# Fitting a helical minibinder to a HEAT repeat protein

How does a binder cover a surface where acidic, basic and oily side chains lie side by side? Burying nonpolar groups is generally favorable, but taking water away from a charge has a cost. This site on a HEAT repeat domain-containing protein from Bacteroidota poses that problem to a 78-residue minibinder, which meets it with two helices.

Target sequence: MTKAESIKKLLHSNVKEQIVEGLKEFEQHRFVELIPELLHLYEQNDDDINRIIIFLLTNMKQKNGVDILVQSLKTLSSLNKHPELIRVCWENGLNYSSYLDFFAELFTQSSYEIALEAFTVIEENIENANQQQVEACIKVLQNAENNISPMLQSLYKELMLLLEHRINSY

Starting binder: MEKESESEKKEKKIKKAEEQMEKIVEQYSKRIDKLLELLEESEKEGNEEEAEETRKAIIDLIEDMYDRIAFVLKYYLD

The two are predicted to dock like this:
């Protein structure tokens, strides 16, 4: 049994202490293929376990974990209940510029809390984005313009100004 | 072998806790400053629905910051 398989087995345990042991083993080895397991575990809604998961994800340094994390977020049916999982994407300081359109979609389809986190990820990553990525992001926001909630009007305006300023710099 | 004393191991953990706390405060303070700017704009435009959500977000962020700091202290110093 590989170390990654051993850790995965601990994370699937019915015993909380074994789950915590698995999370500490994850911290030592940081196998990015286990990120989906962390997000699945997050949905079990144990506050102690979830604080550890957030700590682990906000301290992720592996660039190859970005695609896996974003893909896991896309498949998480409860993402709209967990703005803190989106917050991880600007806290860990990794490059999410390939996913600006995804965060734009979250902005347009979600509560104020989710939209705010998505806005911040876009803001923190815009300087790393190429022209096509910024254009795709703008297109998502423009297509949703007539459906933007009144509570998001200032954020939407700020986001469009930011993106339009960036597009003029290419 | 290992020459690192228990005092040196504890000092390293305190330093890691301090680094994590400083990161949290810096990131959350920057975010709070942005929210205060958005709140001011929402109030000037009379968008009370957005202003109320922004006030809630500021309070929630402050509470989350303290929760994250408390976690870091327990994680490294407990």
């Amino acid at each position: 049994m590989t170390k990654a398989e051993s850790i995965k087995k601990l994370l699937h345990s019915n015993v909380k202490e074994q789950i915590v042991e698995g999370l500490k083993e994850f911290e030592q080895h940081r196998f990015v293929e286990l990120i989906p397991e962390l997000l699945h575990l997050y949905e079990q809604n144990d506050d102690d376990i979830n604080r550890i998961i957030i700590f682990l994800l906000t301290n992720m340094k592996q660039k190859n974990g970005v695609d896996i994390l974003v893909q896991s977020l896309k498949t998480l049916s409860s993402l709209n209940k967990h703005p803190e999982l989106i917050r991880v994407c600007w806290e860990n300081g990794l490059n999410y510029s390939s996913y600006l359109d995804f965060f734009a979609e979250l902005f347009t389809q979600s509560s104020y809390e989710i939209a705010l986190e998505a806005f911040t990820v876009i803001e923190e990553n815009i300087e790393n984005a190429n022209q096509q990525q910024v254009e795709a992001c703008i297109k998502v926001l423009q297509n949703a313009e007539n459906n933007i909630s009144p509570m998001l009007q200032s954020l939407y305006k700020e986001l469009m100004l930011l993106l339009e300023h960036r597009i003029n710099s290419y | 072998m290992e020459k690192e004393s228990e005092s040196e191991k504890k000092e390293k953990k305190i330093k890691k806790a301090e680094e994590q706390m400083e990161k949290i405060v810096e990131q959350y303070s920057k975010r709070i400053d942005k929210l205060l700017e958005l709140l001011e704009e929402s109030e000037k435009e009379g968008n009370e629905e957005e202003a109320e959500e922004t006030r809630k977000a500021i309070i929630d962020l402050i509470e989350d910051m303290y929760d994250r700091i408390a976690f870091v202290l327990k994680y490294y110093l407990d």

All structures and outcomes here are computed rather than measured, with binding changes reflecting how a model rates each predicted interface. Each variant swaps binder residues in the baseline, the best design so far.

## 1. Arg68Lys

Problem: Arg68, on helix 2, rests against target Ile54 and forms a salt bridge with Glu91. What does lysine do here?

Solution: The variant is predicted to bind more tightly and becomes the baseline. Lys68 keeps the bridge, leaves target Ile54 and sits near the like-charged Arg87, while binder Tyr28 gains contact with target Trp90. The smaller cation may let the helices settle differently.

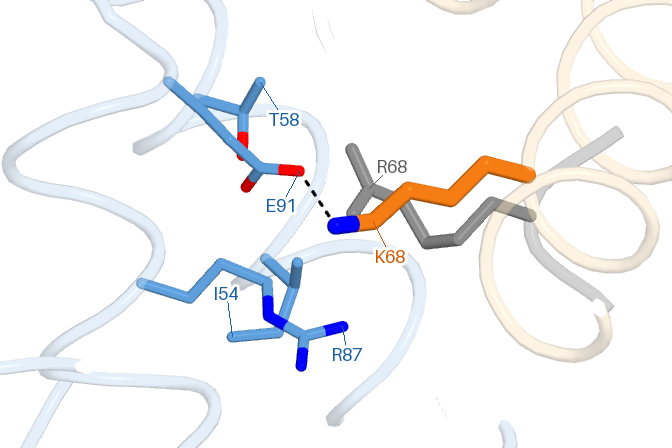
Arg68Lys, with the old side chain in gray, the new one in orange, and target Ile54, Thr58, Arg87 and Glu91 in blue. Dashes in these pictures mark polar contacts in a single prediction; a bond that most other predictions lack is treated as absent in the text.

## 2. Arg31Gln and Glu53Asp

Problem: Arg31, on helix 1, touches target Trp90, hydrogen-bonds to Thr120 and pairs with Glu123 and Glu124. Glu53, on helix 2, lies against target Tyr112 and Met151. What follows from shortening both?

Solution: The ranking hardly moves, and the baseline stays. Gln31 hydrogen-bonds to target Arg87, Glu117 and Thr120 and touches Trp90 and Leu116, perhaps offsetting the lost salt bridges. Asp53 retains only target Met151.

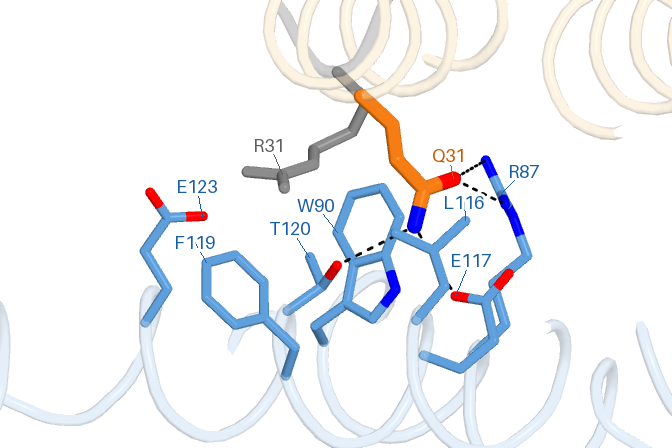
Arg31Gln near target Arg87, Trp90, Leu116, Glu117, Thr120 and Glu123.

## 3. Asn47Gln and Lys68Val

Problem: Asn47, in the binder's loop, hydrogen-bonds to the backbone of target Pro150, while Lys68 pairs with target Glu91. How do glutamine and valine compare?

Solution: The calculation strongly disfavors them. Gln47 only grazes target Ser154, and Val68 scarcely reaches target Arg51. Binder Tyr28 also loses its hydrogen bond to target Glu91. The missing polar links probably matter, though either swap could be responsible.

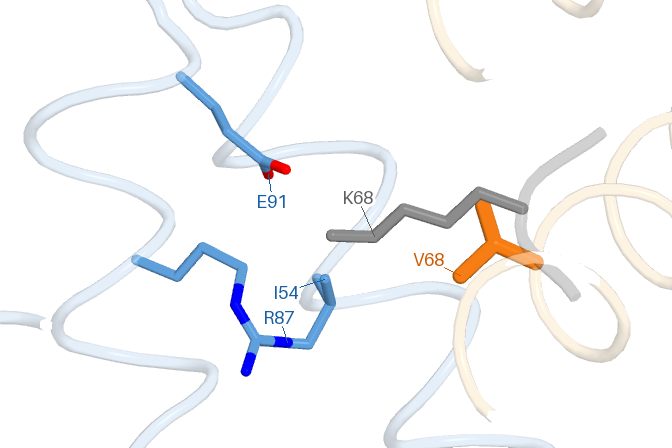
Lys68Val beside target Ile54, Arg87 and Glu91.

## 4. Gln20Arg

Problem: Gln20, on helix 1, hydrogen-bonds to target Asn59. Does a positive charge here make a difference?

Solution: Predicted binding is about the same, and the swap is not kept. Arg20 preserves the bond and leans on target Asn59, but its approach to the positive Lys61 may cancel any benefit.

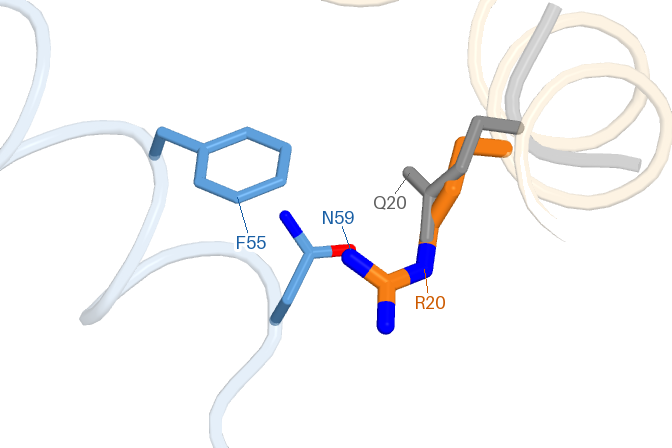
Gln20Arg with target Phe55 and Asn59.

## 5. Lys23Gly and Leu35Gln

Problem: On helix 1, Lys23 sits near target Lys61, and Leu35 meets target Leu116. What happens with glycine and glutamine?

Solution: This variant is expected to be a weaker binder. Gly23 makes no lasting contact, Gln35 still meets target Leu116, and binder Lys34 loses its bridge to target Glu158. Glycine may loosen the helix, or a polar amide may suit the oily neighbor poorly.

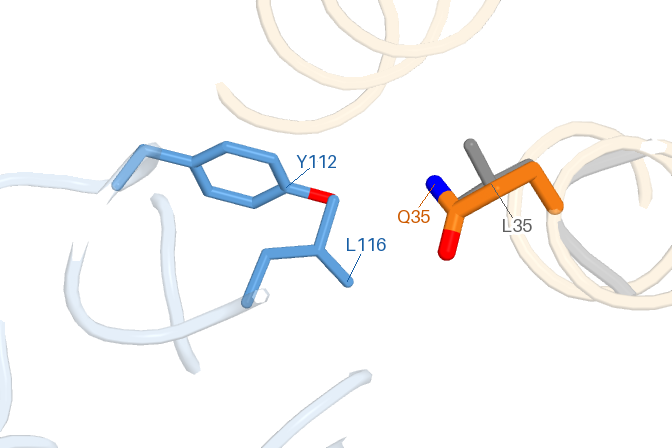
Leu35Gln next to target Tyr112 and Leu116.

## 6. Gln20Leu and Tyr76Leu

Problem: Gln20 bonds to target Asn59, and Tyr76, on helix 2, lies against target Phe55. How does leucine fare in both places?

Solution: It ranks about level, leaving the baseline in place. Leu76 has no steady partner, while Leu20 trades the hydrogen bond for contact with target Phe55. Covering that ring from another position may compensate.

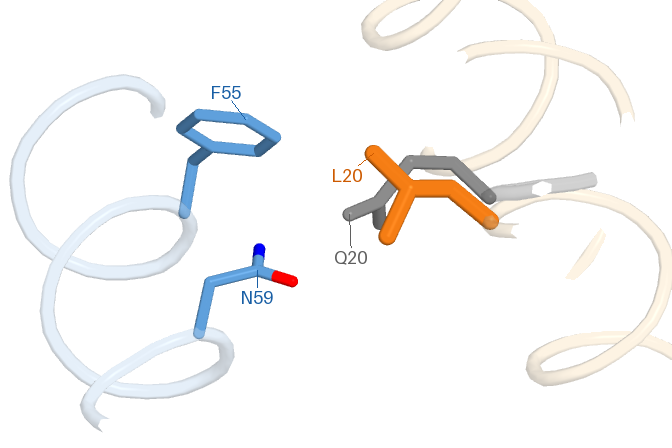
Gln20Leu alongside target Phe55 and Asn59.

## 7. Leu35Ala and Tyr76Lys

Problem: Leu35 touches target Leu116, and Tyr76 touches target Phe55. What is the effect of alanine and lysine?

Solution: The pair ranks lower. Lys76 keeps target Phe55 and adds a salt bridge to Glu27, but Ala35 no longer reaches target Leu116. That lost nonpolar contact is a plausible cause, although it is not tested alone.

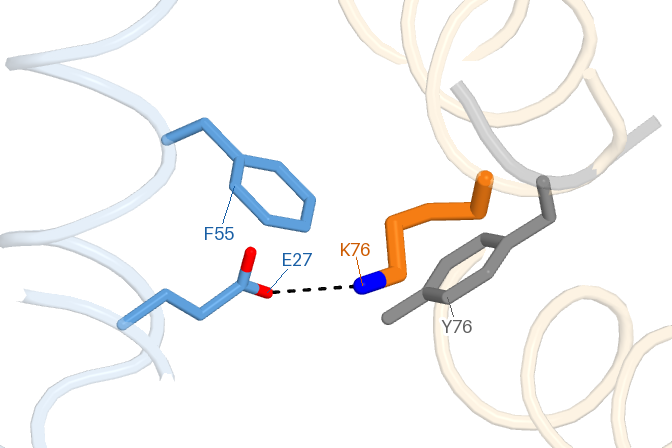
Tyr76Lys with target Glu27 and Phe55.

## 8. Asn47Trp and Lys68Asn

Problem: Asn47 bonds to the target backbone at Pro150, and Lys68 bridges to target Glu91. What do a large ring and a neutral amide bring?

Solution: Binding is predicted to be much weaker. Trp47 rests on target Ser154, and Asn68 hydrogen-bonds to target Arg51. As in variant 3, the original links vanish along with binder Tyr28's bond to target Glu91, and the replacements apparently cannot compensate.

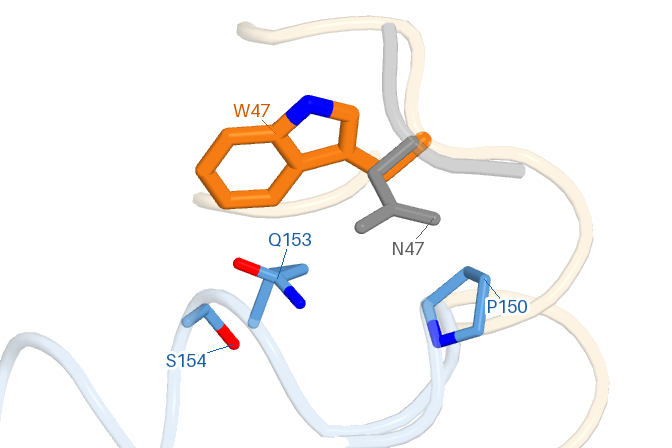
Asn47Trp near target Pro150, Gln153 and Ser154.

## 9. Asp60Glu and Phe71Leu

Problem: On helix 2, Asp60 lies near the like-charged target Glu113, and Phe71 nestles against target Arg51, Ile52 and Phe55. How do a longer acid and a smaller hydrophobe perform?

Solution: The calculation disfavors this variant. Neither new side chain holds a steady target contact. Since easing charge repulsion should help, losing the aromatic ring's packing is the likelier cost.

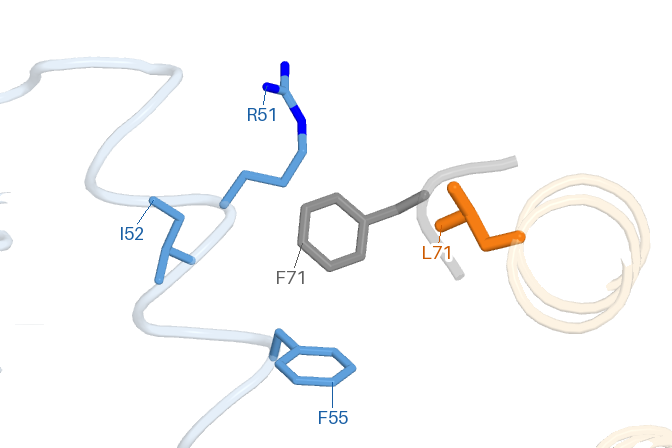
Phe71Leu beside target Arg51, Ile52 and Phe55.

## 10. Tyr76Glu

Problem: Tyr76 leans on target Phe55. What if an acid takes its place?

Solution: The calculation has no clear preference, so the baseline stands. Glu76 loses the ring contact and sits near target Glu27, and binder Gln20 loses its bond to target Asn59. The contacts do not explain this tolerance.

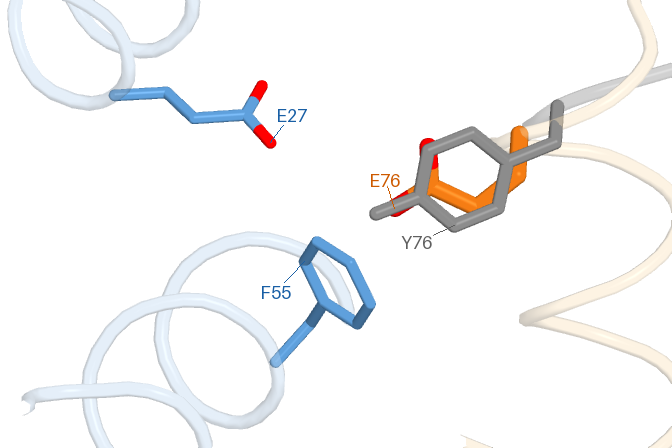
Tyr76Glu next to target Glu27 and Phe55.

## 11. Ala57Trp

Problem: Ala57, on helix 2, only brushes target Tyr112 and Leu116. What does a much larger side chain do?

Solution: The variant ranks far lower. Trp57 reaches target Pro83, Glu113 and Leu116, but binder Tyr28 loses target Trp90, and binder Lys34 loses target Phe119 and Glu158. The bulky ring probably acts as a wedge, disturbing helix 1's contacts.

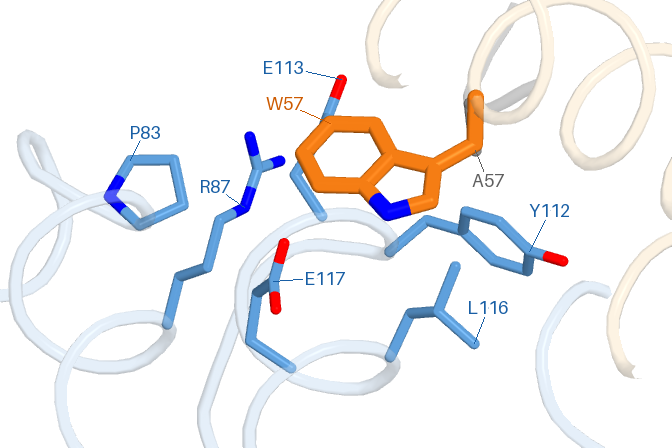
Ala57Trp among target Pro83, Tyr112, Glu113 and Leu116.

## 12. Phe71Tyr

Problem: Phe71 contacts target Arg51, Ile52 and Phe55. Does adding a hydroxyl matter?

Solution: Expected binding is essentially unchanged, and phenylalanine stays. Tyr71 gives up target Ile52 but holds Arg51 and Phe55. Together with variant 9, this suggests that an aromatic ring is the useful feature.

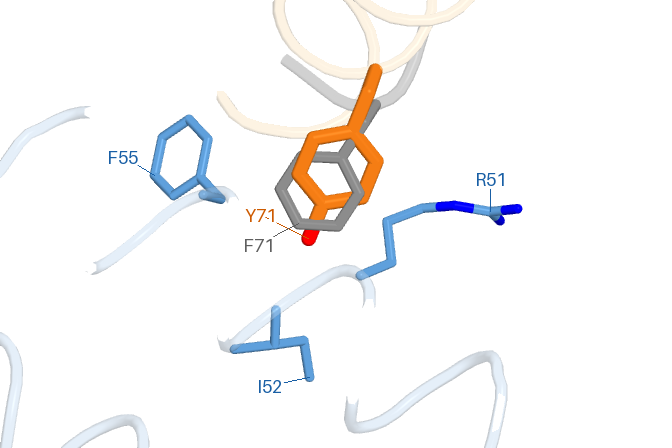
Phe71Tyr with target Arg51, Ile52 and Phe55.

## 13. Leu38Glu and Tyr75Leu

Problem: Leu38, on helix 1, touches target Glu158. Tyr75, on helix 2, lies against target Phe55 and hydrogen-bonds to Glu27. How do glutamate and leucine compare?

Solution: The design is predicted to bind more weakly. Glu38 puts a negative charge beside target Glu158, while Leu75 keeps target Phe55 but loses Glu27. Repulsion, the missing hydrogen bond or both could account for it.

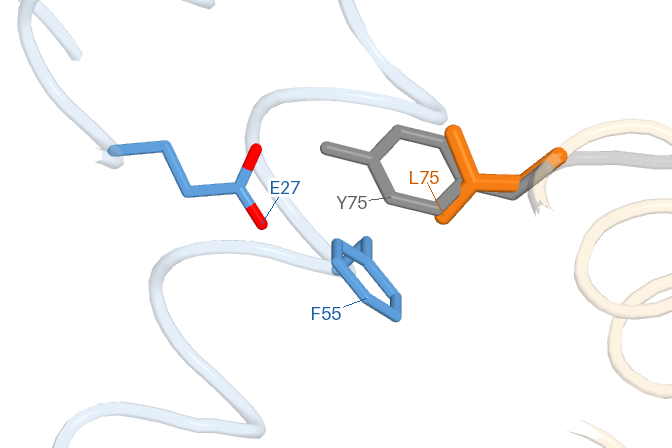
Tyr75Leu near target Glu27 and Phe55.

## 14. Glu53Tyr and Lys68Met

Problem: Glu53 rests against target Tyr112 and Met151, and Lys68 pairs with target Glu91. What happens when both become uncharged?

Solution: A much weaker binder is expected. Tyr53 keeps the same partners, whereas Met68 exchanges the bridge for contact with target Phe55. Binder Tyr28 again loses its bond to target Glu91. The pattern shared with variants 3 and 8 points to the charge at position 68, though none removes it alone.

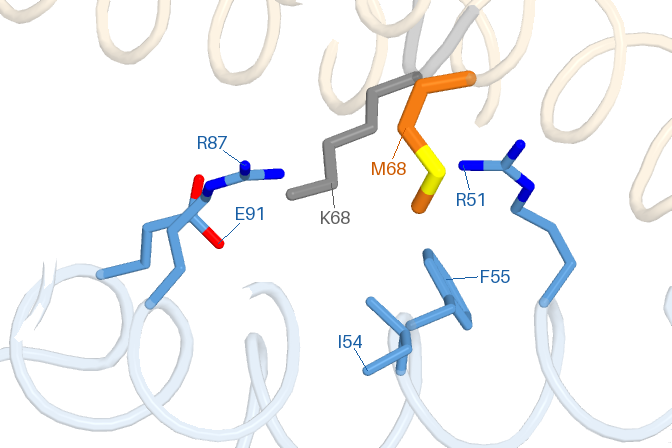
Lys68Met among target Arg51, Ile54, Phe55, Arg87 and Glu91.

## 15. Glu45Ser and Ala57Leu

Problem: Glu45, on helix 1, forms a salt bridge with target Lys157, and Ala57 skims target Tyr112 and Leu116. Where do serine and leucine leave the design?

Solution: It ranks lower. Ser45 has no stable contact, Leu57 presses against target Tyr112 and Glu113, and binder Asn47 loses its bond to target Pro150. Crowding at position 57 would fit variant 11, but the lost bridge may also contribute.

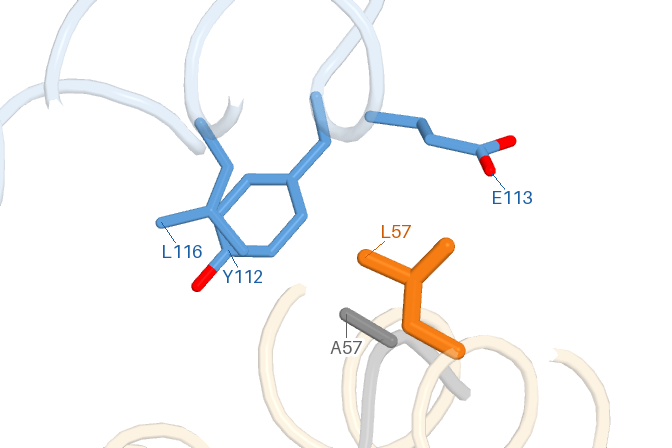
Ala57Leu beside target Tyr112, Glu113 and Leu116.

## 16. Glu53Leu

Problem: Glu53 touches target Tyr112 and Met151. How does a purely nonpolar side chain fare?

Solution: The variant is predicted to bind about as well and is not carried forward. Leu53 touches the same residues, suggesting that this contact does not depend on charge.

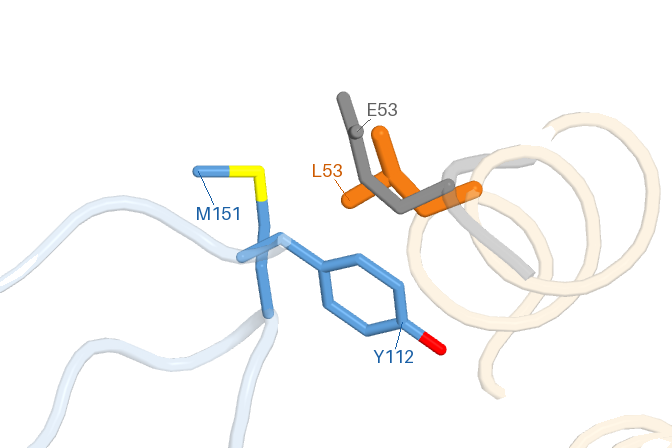
Glu53Leu with target Tyr112 and Met151.

## 17. Arg31Leu and Tyr75Trp

Problem: Arg31 contacts target Trp90 and Thr120 and bridges to Glu123 and Glu124. Tyr75 meets target Glu27 and Phe55. What do leucine and tryptophan change?

Solution: The calculation favors this variant, which becomes the baseline. Leu31 stays against target Trp90 and Thr120 without arginine's polar links. Trp75 keeps target Phe55 and the Glu27 hydrogen bond while extending to Lys24 and Ile52. Broader ring packing or avoiding a partly buried charge could explain the gain, so neither swap earns sole credit.

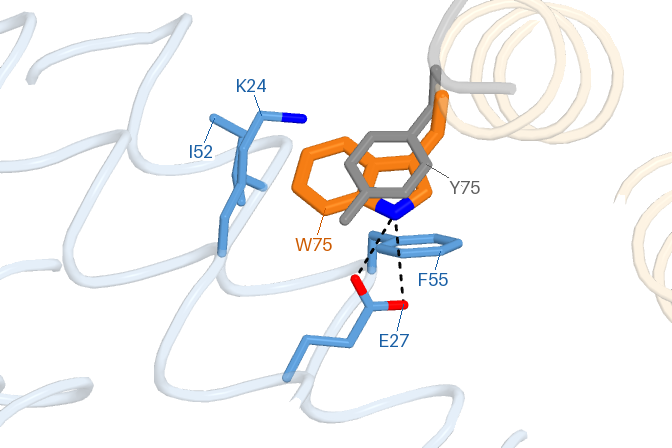
Tyr75Trp among target Lys24, Glu27, Ile52 and Phe55.

## What the target wants

The best design carries Arg31Leu, Arg68Lys and Tyr75Trp. It ranks higher than the start, and its interface is predicted with confidence.

Final binder: MEKESESEKKEKKIKKAEEQMEKIVEQYSKLIDKLLELLEESEKEGNEEEAEETRKAIIDLIEDMYDKIAFVLKWYLD

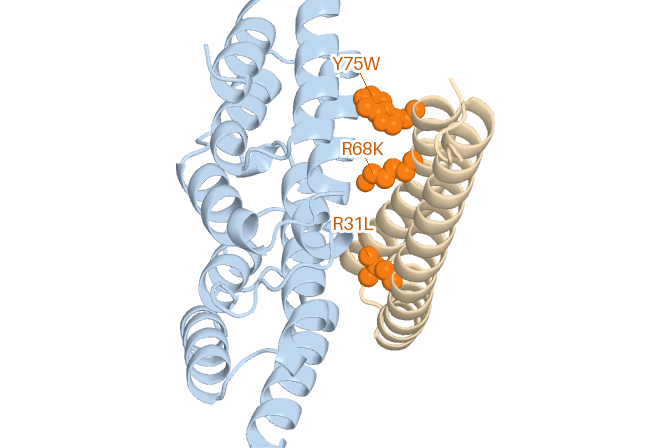
The final complex, with the target in pale blue, the binder in pale orange and the side chains changed from the start as orange spheres.

The predictions favor a positive charge at binder position 68 facing target Glu91, with lysine preferred to arginine. They also favor designs with aromatic rings at 71 and 75 over the patch around target Phe55, leucine at 35 against target Leu116, and a small residue at 57. Position 31 accepts leucine against target Trp90, at least alongside binder Trp75.

The favored design also keeps polar links from binder Tyr28 to target Glu91, binder Lys34 to target Glu123 and Glu158, and binder Asn47 to the backbone of target Pro150. Binder positions 20, 53 and 76 appear more forgiving.

The clearest thing to avoid is bulk at 57. Paired swaps give less direct warnings against a neutral residue at 68, leucine at 71 or 75, a small or polar residue at 35, glycine at 23, and an acid at 38 beside target Glu158.